Q: The target is a putative nickel-responsive regulator: MLKRFSISMDDRLLKKFDDFVKKRNYNSRSHAIRDLIRNAIIETEIKEGNKDIFGTITLVYDHEAKGISGKITHLQHGYLSEIRAAIHVHVDKKNCLETLIVHGKANIIKEIAERLEGIKGVKHVKFVMTKPEV
The starting minibinder, 93 residues long, is: GEITAEAYYYPDPDGGYSRLTIYVYYYDDDDDEDFYVEITLHDPDDDFSEALEILILVLRELIEIFEANPDNAGLLAALLAALAAVEELLAAQ

Modelled complex:
């Protein structure tokens, strides 16, 4: 059942919001507001660390960096409950790509990504949530 | 070039941390290069179905990323073989 409410907003903010609605190709102000509220609720649930999430962590690293493969593997062994799978790809002589399939509490998944990014020789780390629930 | 694909199951006698590892190796005779894909799965209940399903999606995305450049032919061969191996393992679940 759809419910209605009203918002008061100063003119400068409303002009900027209408520009945002147009640039993002939303069908209406209401469409854009619902999407923004949904995303804010999801972000809050992730920050609180209470929600189980499913996703991927992808990293690129210099496989010639001293001890890097061992450091990455050792870190993963601390999270066997959350790391369900790992794809390791030797892309070229210098670069390896690794994708971790993860499932667990949002705060733990964030911790894994942050610790991987802190390893010397890791170039990029990207987390993508695959099954968000709202 | 030649492709080999091997799968190893390492049971955890206490349960919960058994792993399934898939190795795909491709040797490019023309460039004297090798390409390697290693996939490791862990599941507390020895049910790898959900992880295998997601692996298929990830492998297809990686193939799309690399297929745009013809210099990636050896890597693509390894990724395609890894995808086929994952699909067979999922069907066997």
């Amino acid at each position: 059942m759809l419910k209605r409410f009203s918002i008061s907003m100063d003119d400068r903010l409303l002009k900027k919001f209408d520009d945002f609605v147009k640039k993002r190709n939303y069908n209406s102000r209401s469409h854009a507001i619902r999407d923004l509220i949904r995303n804010a609720i999801i972000e809050t649930e992730i920050k609180e660390g209470n929600k189980d999430i499913f996703g991927t962590i992808t990293l690129v690293y210099d496989h010639e960096a001293k001890g890097i493969s061992g450091k990455i593997t050792h870190l993963q062994h601390g999270y066997l409950s959350e790391i369900r799978a790992a794809i390791h790809v030797h892309v070229d002589k210098k670069n390896c790509l690794e994708t971790l399939i993860v499932h667990g509490k949002a705060n733990i998944i964030k911790e894994i990504a942050e610790r991987l990014e802190g390893i010397k020789g890791v170039k990029h780390v990207k987390f993508v949530m695959t099954k968000p629930e709202v | 070039g030649e492709i080999t694909a091997e799968a190893y199951y390492y049971p955890d006698p206490d349960g919960g941390y058994s792993r399934l590892t898939i190795y795909v190796y491709y040797y490019d005779d023309d460039d004297d290069e090798d390409f390697y894909v290693e996939i490791t799965l862990h599941d507390p209940d020895d049910d790898f179905s959900e992880a295998l399903e997601i692996l298929i999606l990830v492998l297809r995305e990686l193939i799309e990323i690399f297929e745009a450049n013809p210099d990636n032919a050896g890597l693509l061969a390894a990724l395609l073989a890894a995808l086929a191996a994952v699909e067979e393992l999922l069907a066997a679940q």
Where do they meet?

A: Binder strand 3 pairs with a target strand: Y36, E38, T40 and H42 form backbone hydrogen bonds with target H90, H88, A86 and R84, respectively. On binder helix 1, I54, L55, V58 and L59 cover a largely hydrophobic patch formed by target F54, A85, I87, T99 and I101. All structures and binding changes here are computed, not measured.

Q: True or false: V37→N with H42→W would outperform the starting design.

A: False, it is predicted to do far worse. In strand 3, V37 touches target V89, while H42 touches target L80 and pairs with R84. The mutant cannot be placed reliably. A polar group on a hydrophobic surface or an oversized ring could be responsible.

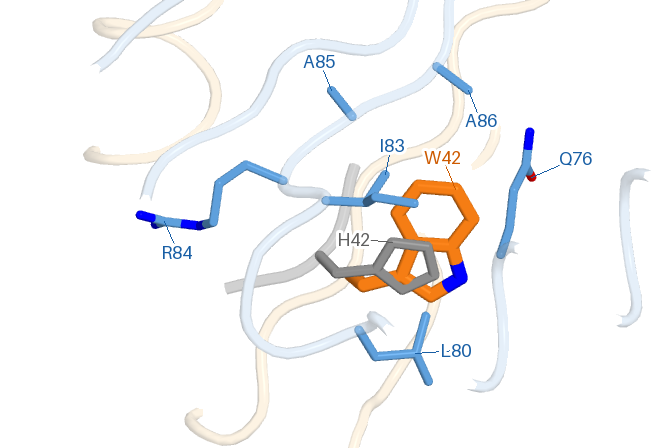
H42→W near target L80 and I83 to A86, with the old side chain gray, the new one orange and target residues blue. Dashes in these pictures mark polar contacts in a single prediction; the text goes by what most predictions agree on, which may be fewer bonds.

Q: Predict the consequence of Y36→L with E38→P.

A: Probably much weaker engagement. Both positions normally pair with the target strand, at H90 and H88, and now no convincing complex emerges. Proline lacks a backbone NH and distorts strands, making it the likelier culprit, though the leucine may contribute.

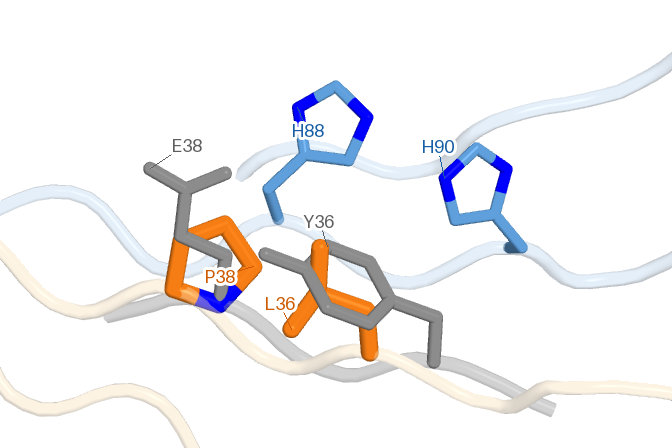
Y36→L and E38→P beside target H88 and H90.

Q: If we introduce E33→R and E38→Q, should the binder improve?

A: No, expect no meaningful change. Position 33 makes no lasting contact either way, and Q38 keeps the backbone bond to target H88. That bond apparently does not need a charged side chain.

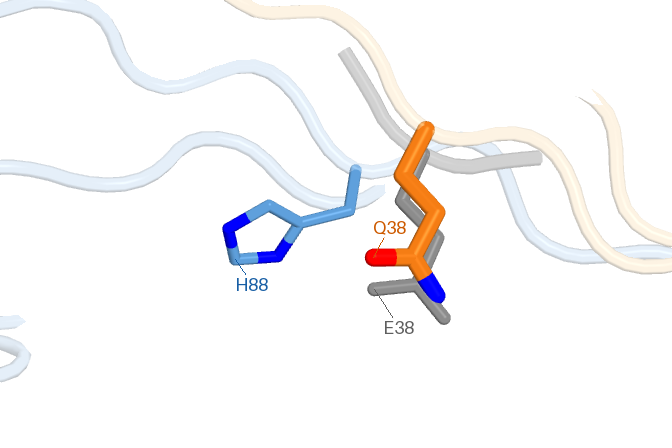
E38→Q beside target H88.

Q: True or false: Y17→F with E33→D would bind better.

A: False, a tie is predicted. Loop residue 17 keeps target L80 and adds S81, while D33 reaches target K93 and binder Y36 meets target H88. The extra contacts bring no clear benefit, so the start remains the parent sequence.

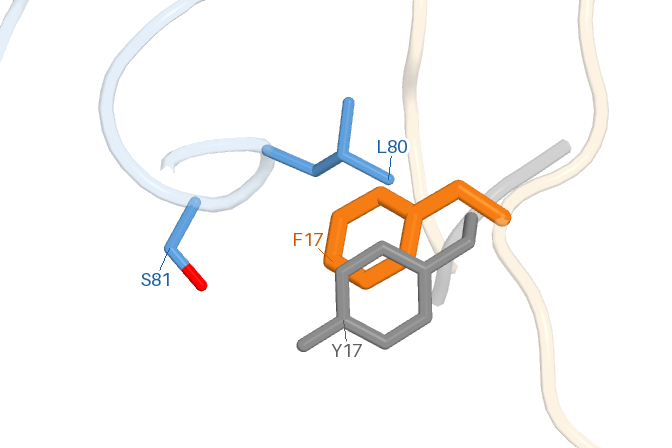
Y17→F near target L80 and S81.

Q: What follows from D45→R with L75→I?

A: Probably stronger engagement, and this design becomes the parent sequence. Loop position 45 has no steady contact before or after, while residue 75, in helix 2, shifts from target V89 to V91. Binder Y36 gains target H88, but E50 and V58 lose target F54 and T99. The branched isoleucine may fit better, though neither mutation can be credited alone.

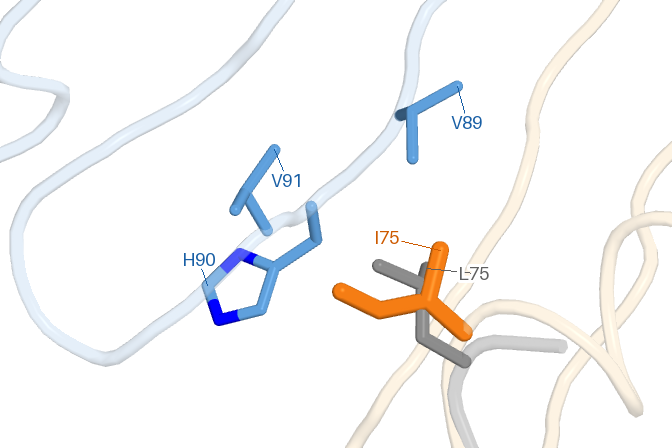
L75→I near target V89, H90 and V91.

Q: Should we expect improvement from D34→F and L55→F?

A: No, expect a steep decline. D34 only grazes target H90, whereas L55 nestles against target A85, I87 and I101. The mutant has no dependable binding arrangement, perhaps because phenylalanine overfills the leucine's space, although position 34 could also matter.

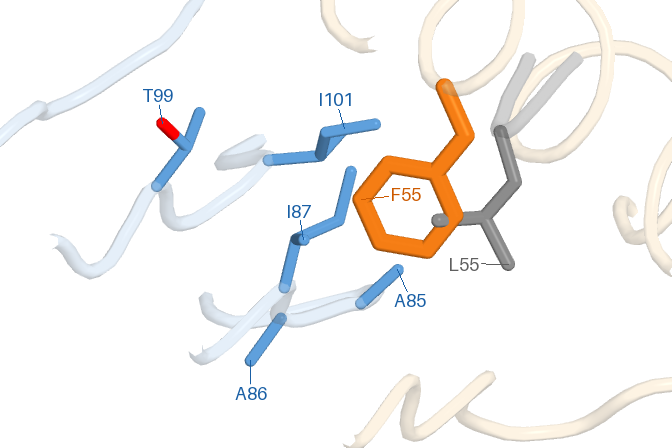
L55→F among target A85, I87, T99 and I101.

Q: True or false: F35→L would outperform the parent sequence.

A: True, as modelled, and it is carried forward. In strand 3, F35 brushes target H90 and V91, and leucine brushes only H90. A smaller side chain may be easier to accommodate, but these faint contacts do not explain the gain.

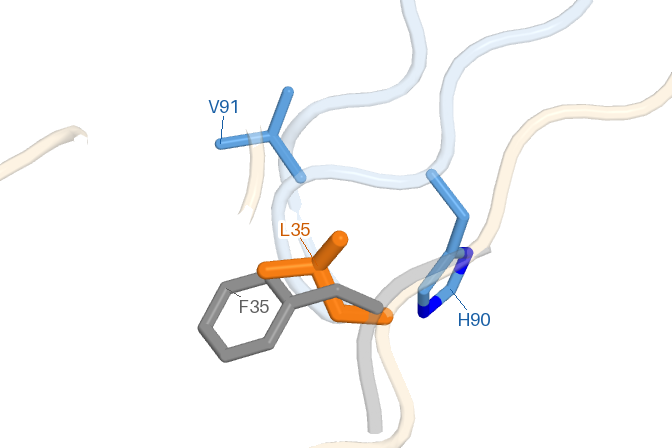
F35→L near target H90 and V91.

Q: Predict the effect of Y36→F with I39→M.

A: Probably weaker engagement. F36 keeps its packing on target H88 and H90 and its backbone pairing, but loses tyrosine's hydrogen bond to H88. M39 still touches target I87, while binder L55 loses target A85. The missing hydroxyl or the more flexible methionine might be to blame.

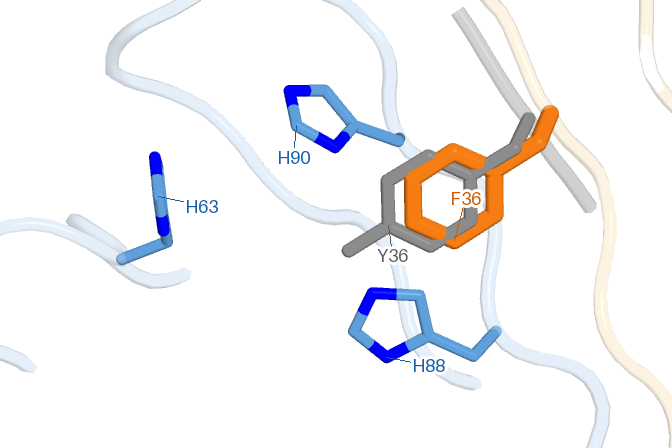
Y36→F near target H63, H88 and H90.

Q: Would Y36→W alone improve the binder?

A: No, expect about the same binding. Tryptophan retains the backbone bond to target H90 but gives up the other contacts with H88 and H90, and binder I75 loses target V89. Tyrosine's hydrogen bond therefore seems dispensable, which casts some suspicion on the previous design's methionine.

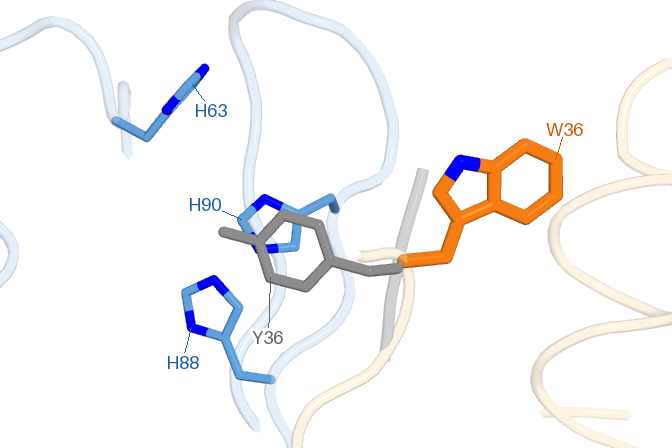
Y36→W near target H63, H88 and H90.

Q: True or false: G15→T would strengthen binding.

A: False, it is predicted to underperform. Neither residue holds on to the target, and binder F66 even gains target L97, so contacts offer no explanation. The loop may need a backbone shape that glycine adopts more easily.

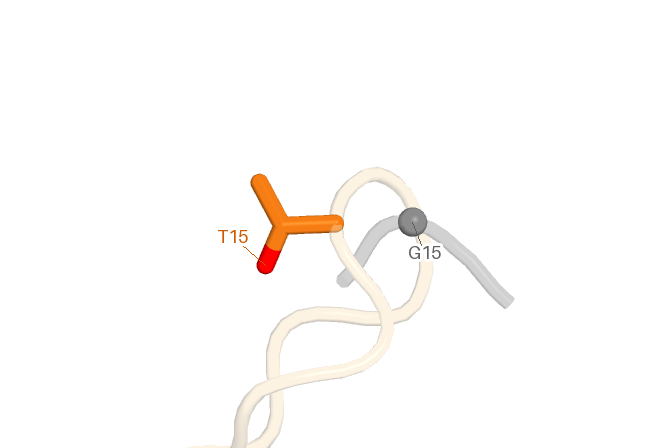
G15→T, with no target residue close enough to draw.

Q: How would V58→L with L59→V affect engagement?

A: It would probably be far weaker. In the parent sequence, both helix residues rest on target I87, and V58 also meets I101. The exchange leaves no trustworthy bound structure despite preserving composition, suggesting that shape matters here as well as hydrophobicity.

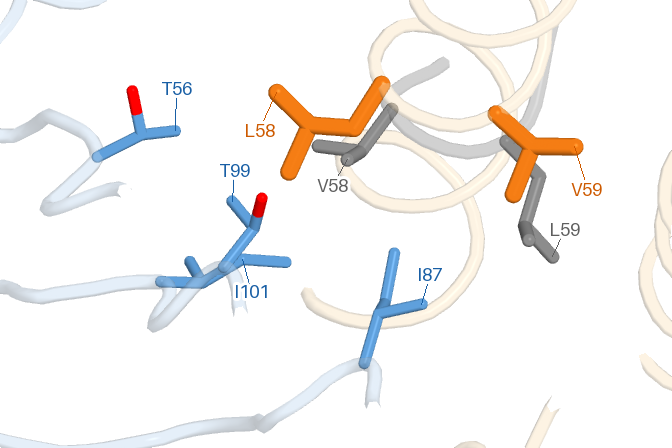
V58→L and L59→V near target T56, I87, T99 and I101.

Q: If we introduce E33→Q and H42→P, should binding improve?

A: No, expect a large decline. Beforehand, E33 touches target D92, and H42 touches target L80 and pairs with R84; afterward, the binder's placement is uncertain. Position 33 has tolerated other mutations, so proline disrupting the strand pairing is the likelier cause.

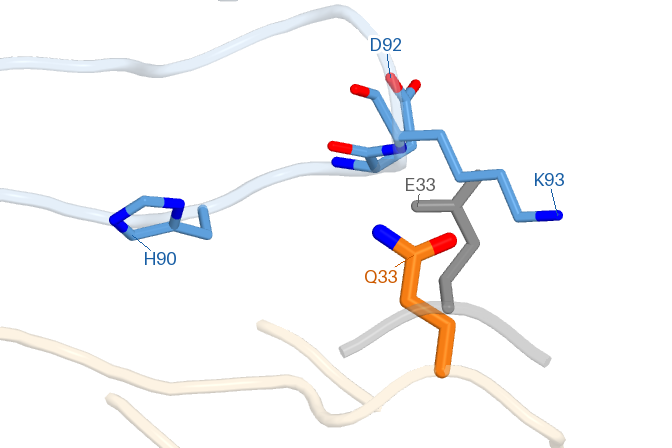
E33→Q near target H90, D92 and K93.

Q: True or false: E53→R would beat the parent sequence.

A: False, weaker binding is predicted. Neither side chain at this helix 1 position contacts the target steadily. Reversing the charge may disturb longer-range electrostatics, but the contacts leave the cause open.

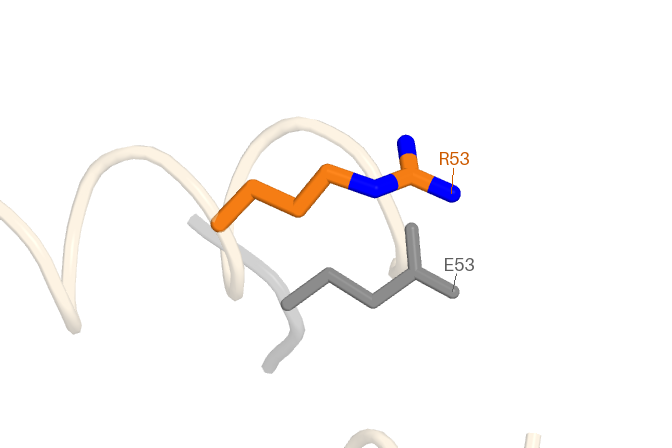
E53→R, with no target residue within drawing range.

Q: Predict the consequence of Y17→R with L57→R.

A: Probably stronger engagement, and both mutations are kept. R17 stays on target L80 but loses tyrosine's hydrogen bond to S81. Where L57 has no stable contact, arginine reaches from helix 1 to hydrogen-bond with target T130 and the K131 backbone, despite the nearby positive charge of target R38. Binder H42 shifts from target L80 to I83 and R84. The new polar bonds plausibly help, though the two mutations are not separated.

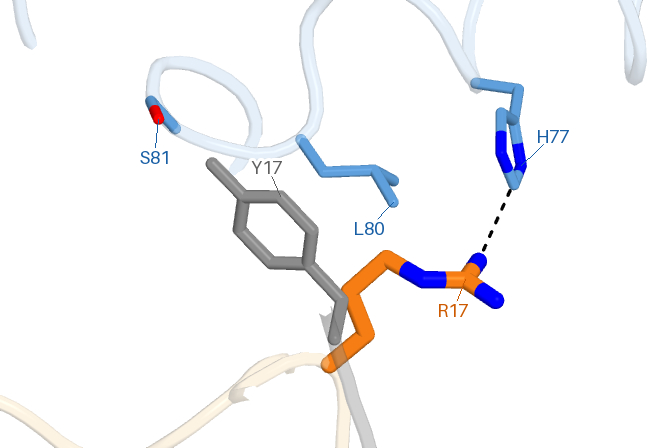
Y17→R near target H77, L80 and S81.

Q: Should we expect R17→H to help?

A: No, expect little difference, so arginine stays. Both residues lie against target L80. Elsewhere the binder gains packing, including I39 on target I87, but loses hydrogen bonds from D43 and R45. These shifts may cancel.

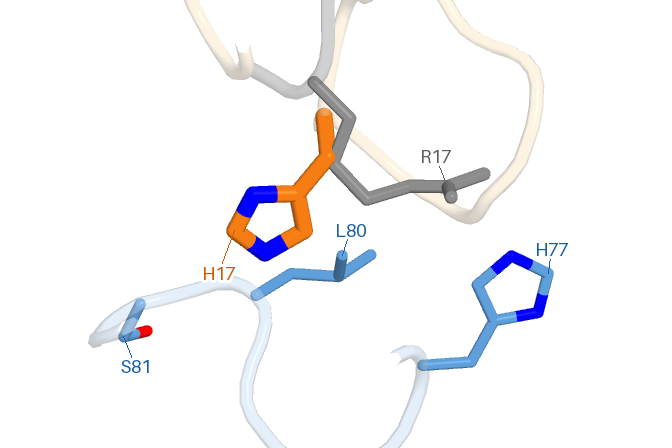
R17→H near target H77, L80 and S81.

Q: True or false: E50→M with E53→A would bind more strongly.

A: False, it is expected to bind less well. Both glutamates now touch target P132. M50 keeps only target F54, A53 loses contact, and binder R57 loses its bond to the target K131 backbone. The glutamates may help hold helix 1 against this target loop.

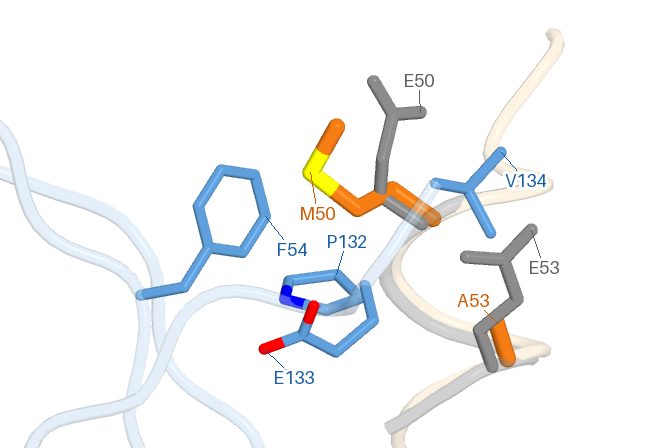
E50→M and E53→A near target F54, P132, E133 and V134.

Q: What would L35→K with A51→V do?

A: Probably strengthen engagement, giving a new parent sequence. L35 only skims target H90 and V91, whereas lysine packs against H90. In helix 1, valine turns alanine's glancing contact with target R84 into packing. Binder D31, I39 and R57 gain target K93, I87 and V134, although Y36 loses its backbone bond to target H90 and its packing on H88. Lysine's reach, valine's bulk or both may fill gaps.

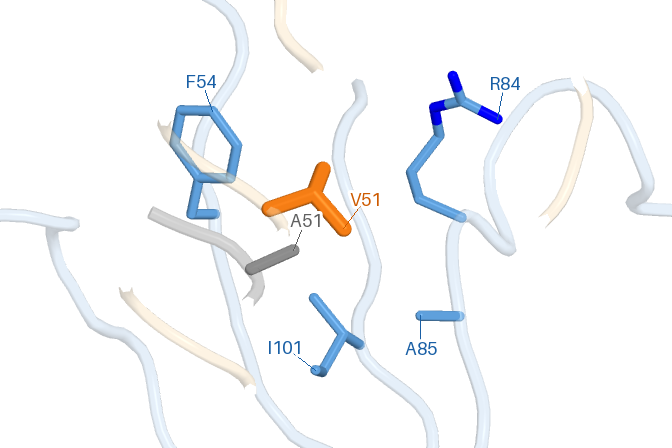
A51→V near target F54, R84, A85 and I101.

Q: If we introduce I39→V and L76→A, should the binder improve?

A: No, expect no real change, and neither is kept. Valine, also a branched strand former, preserves the contact with target I87, and position 76 in helix 2 has no steady contact either way. Peripheral contacts with target K93, P132 and V134 disappear at no evident cost.

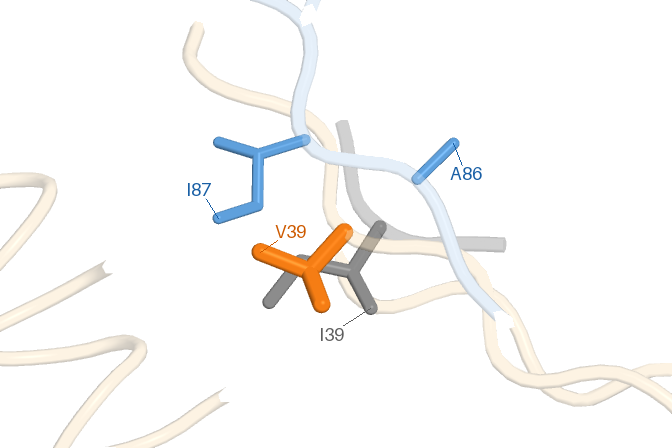
I39→V beside target A86 and I87.

Q: Which design is best overall?

A: The one carrying Y17→R, F35→K (by way of leucine), D45→R, A51→V, L57→R and L75→I, predicted to bind far better than the start: GEITAEAYYYPDPDGGRSRLTIYVYYYDDDDDEDKYVEITLHDPRDDFSEVLEILIRVLRELIEIFEANPDNAGILAALLAALAAVEELLAAQ

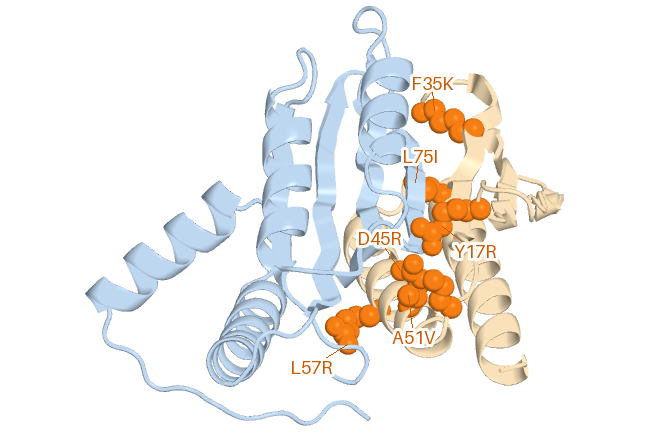
The final complex, with the target pale blue, the binder pale orange and side chains differing from the start as orange spheres.

Q: What does this target want from a binder?

A: The predictions favor an intact strand whose positions 38, 40 and 42 pair with target H88, A86 and R84, with branched hydrophobic residues at 37 and 39. Beside it, they favor aliphatic I54, L55, V58, L59 and L62 over the patch around target I87 and I101.

At the edges, the favored design has lysine at 35 against target H90, valine at 51 against target R84, glutamates at 50 and 53 against target P132, and arginine at 57 bonding to that same target loop, although most of these preferences come from paired mutations. Binder positions 17 and 33 appear tolerant. The predictions argue against proline in the pairing strand, extra bulk or reshuffled shapes in the hydrophobic center, threonine at 15 and arginine at 53.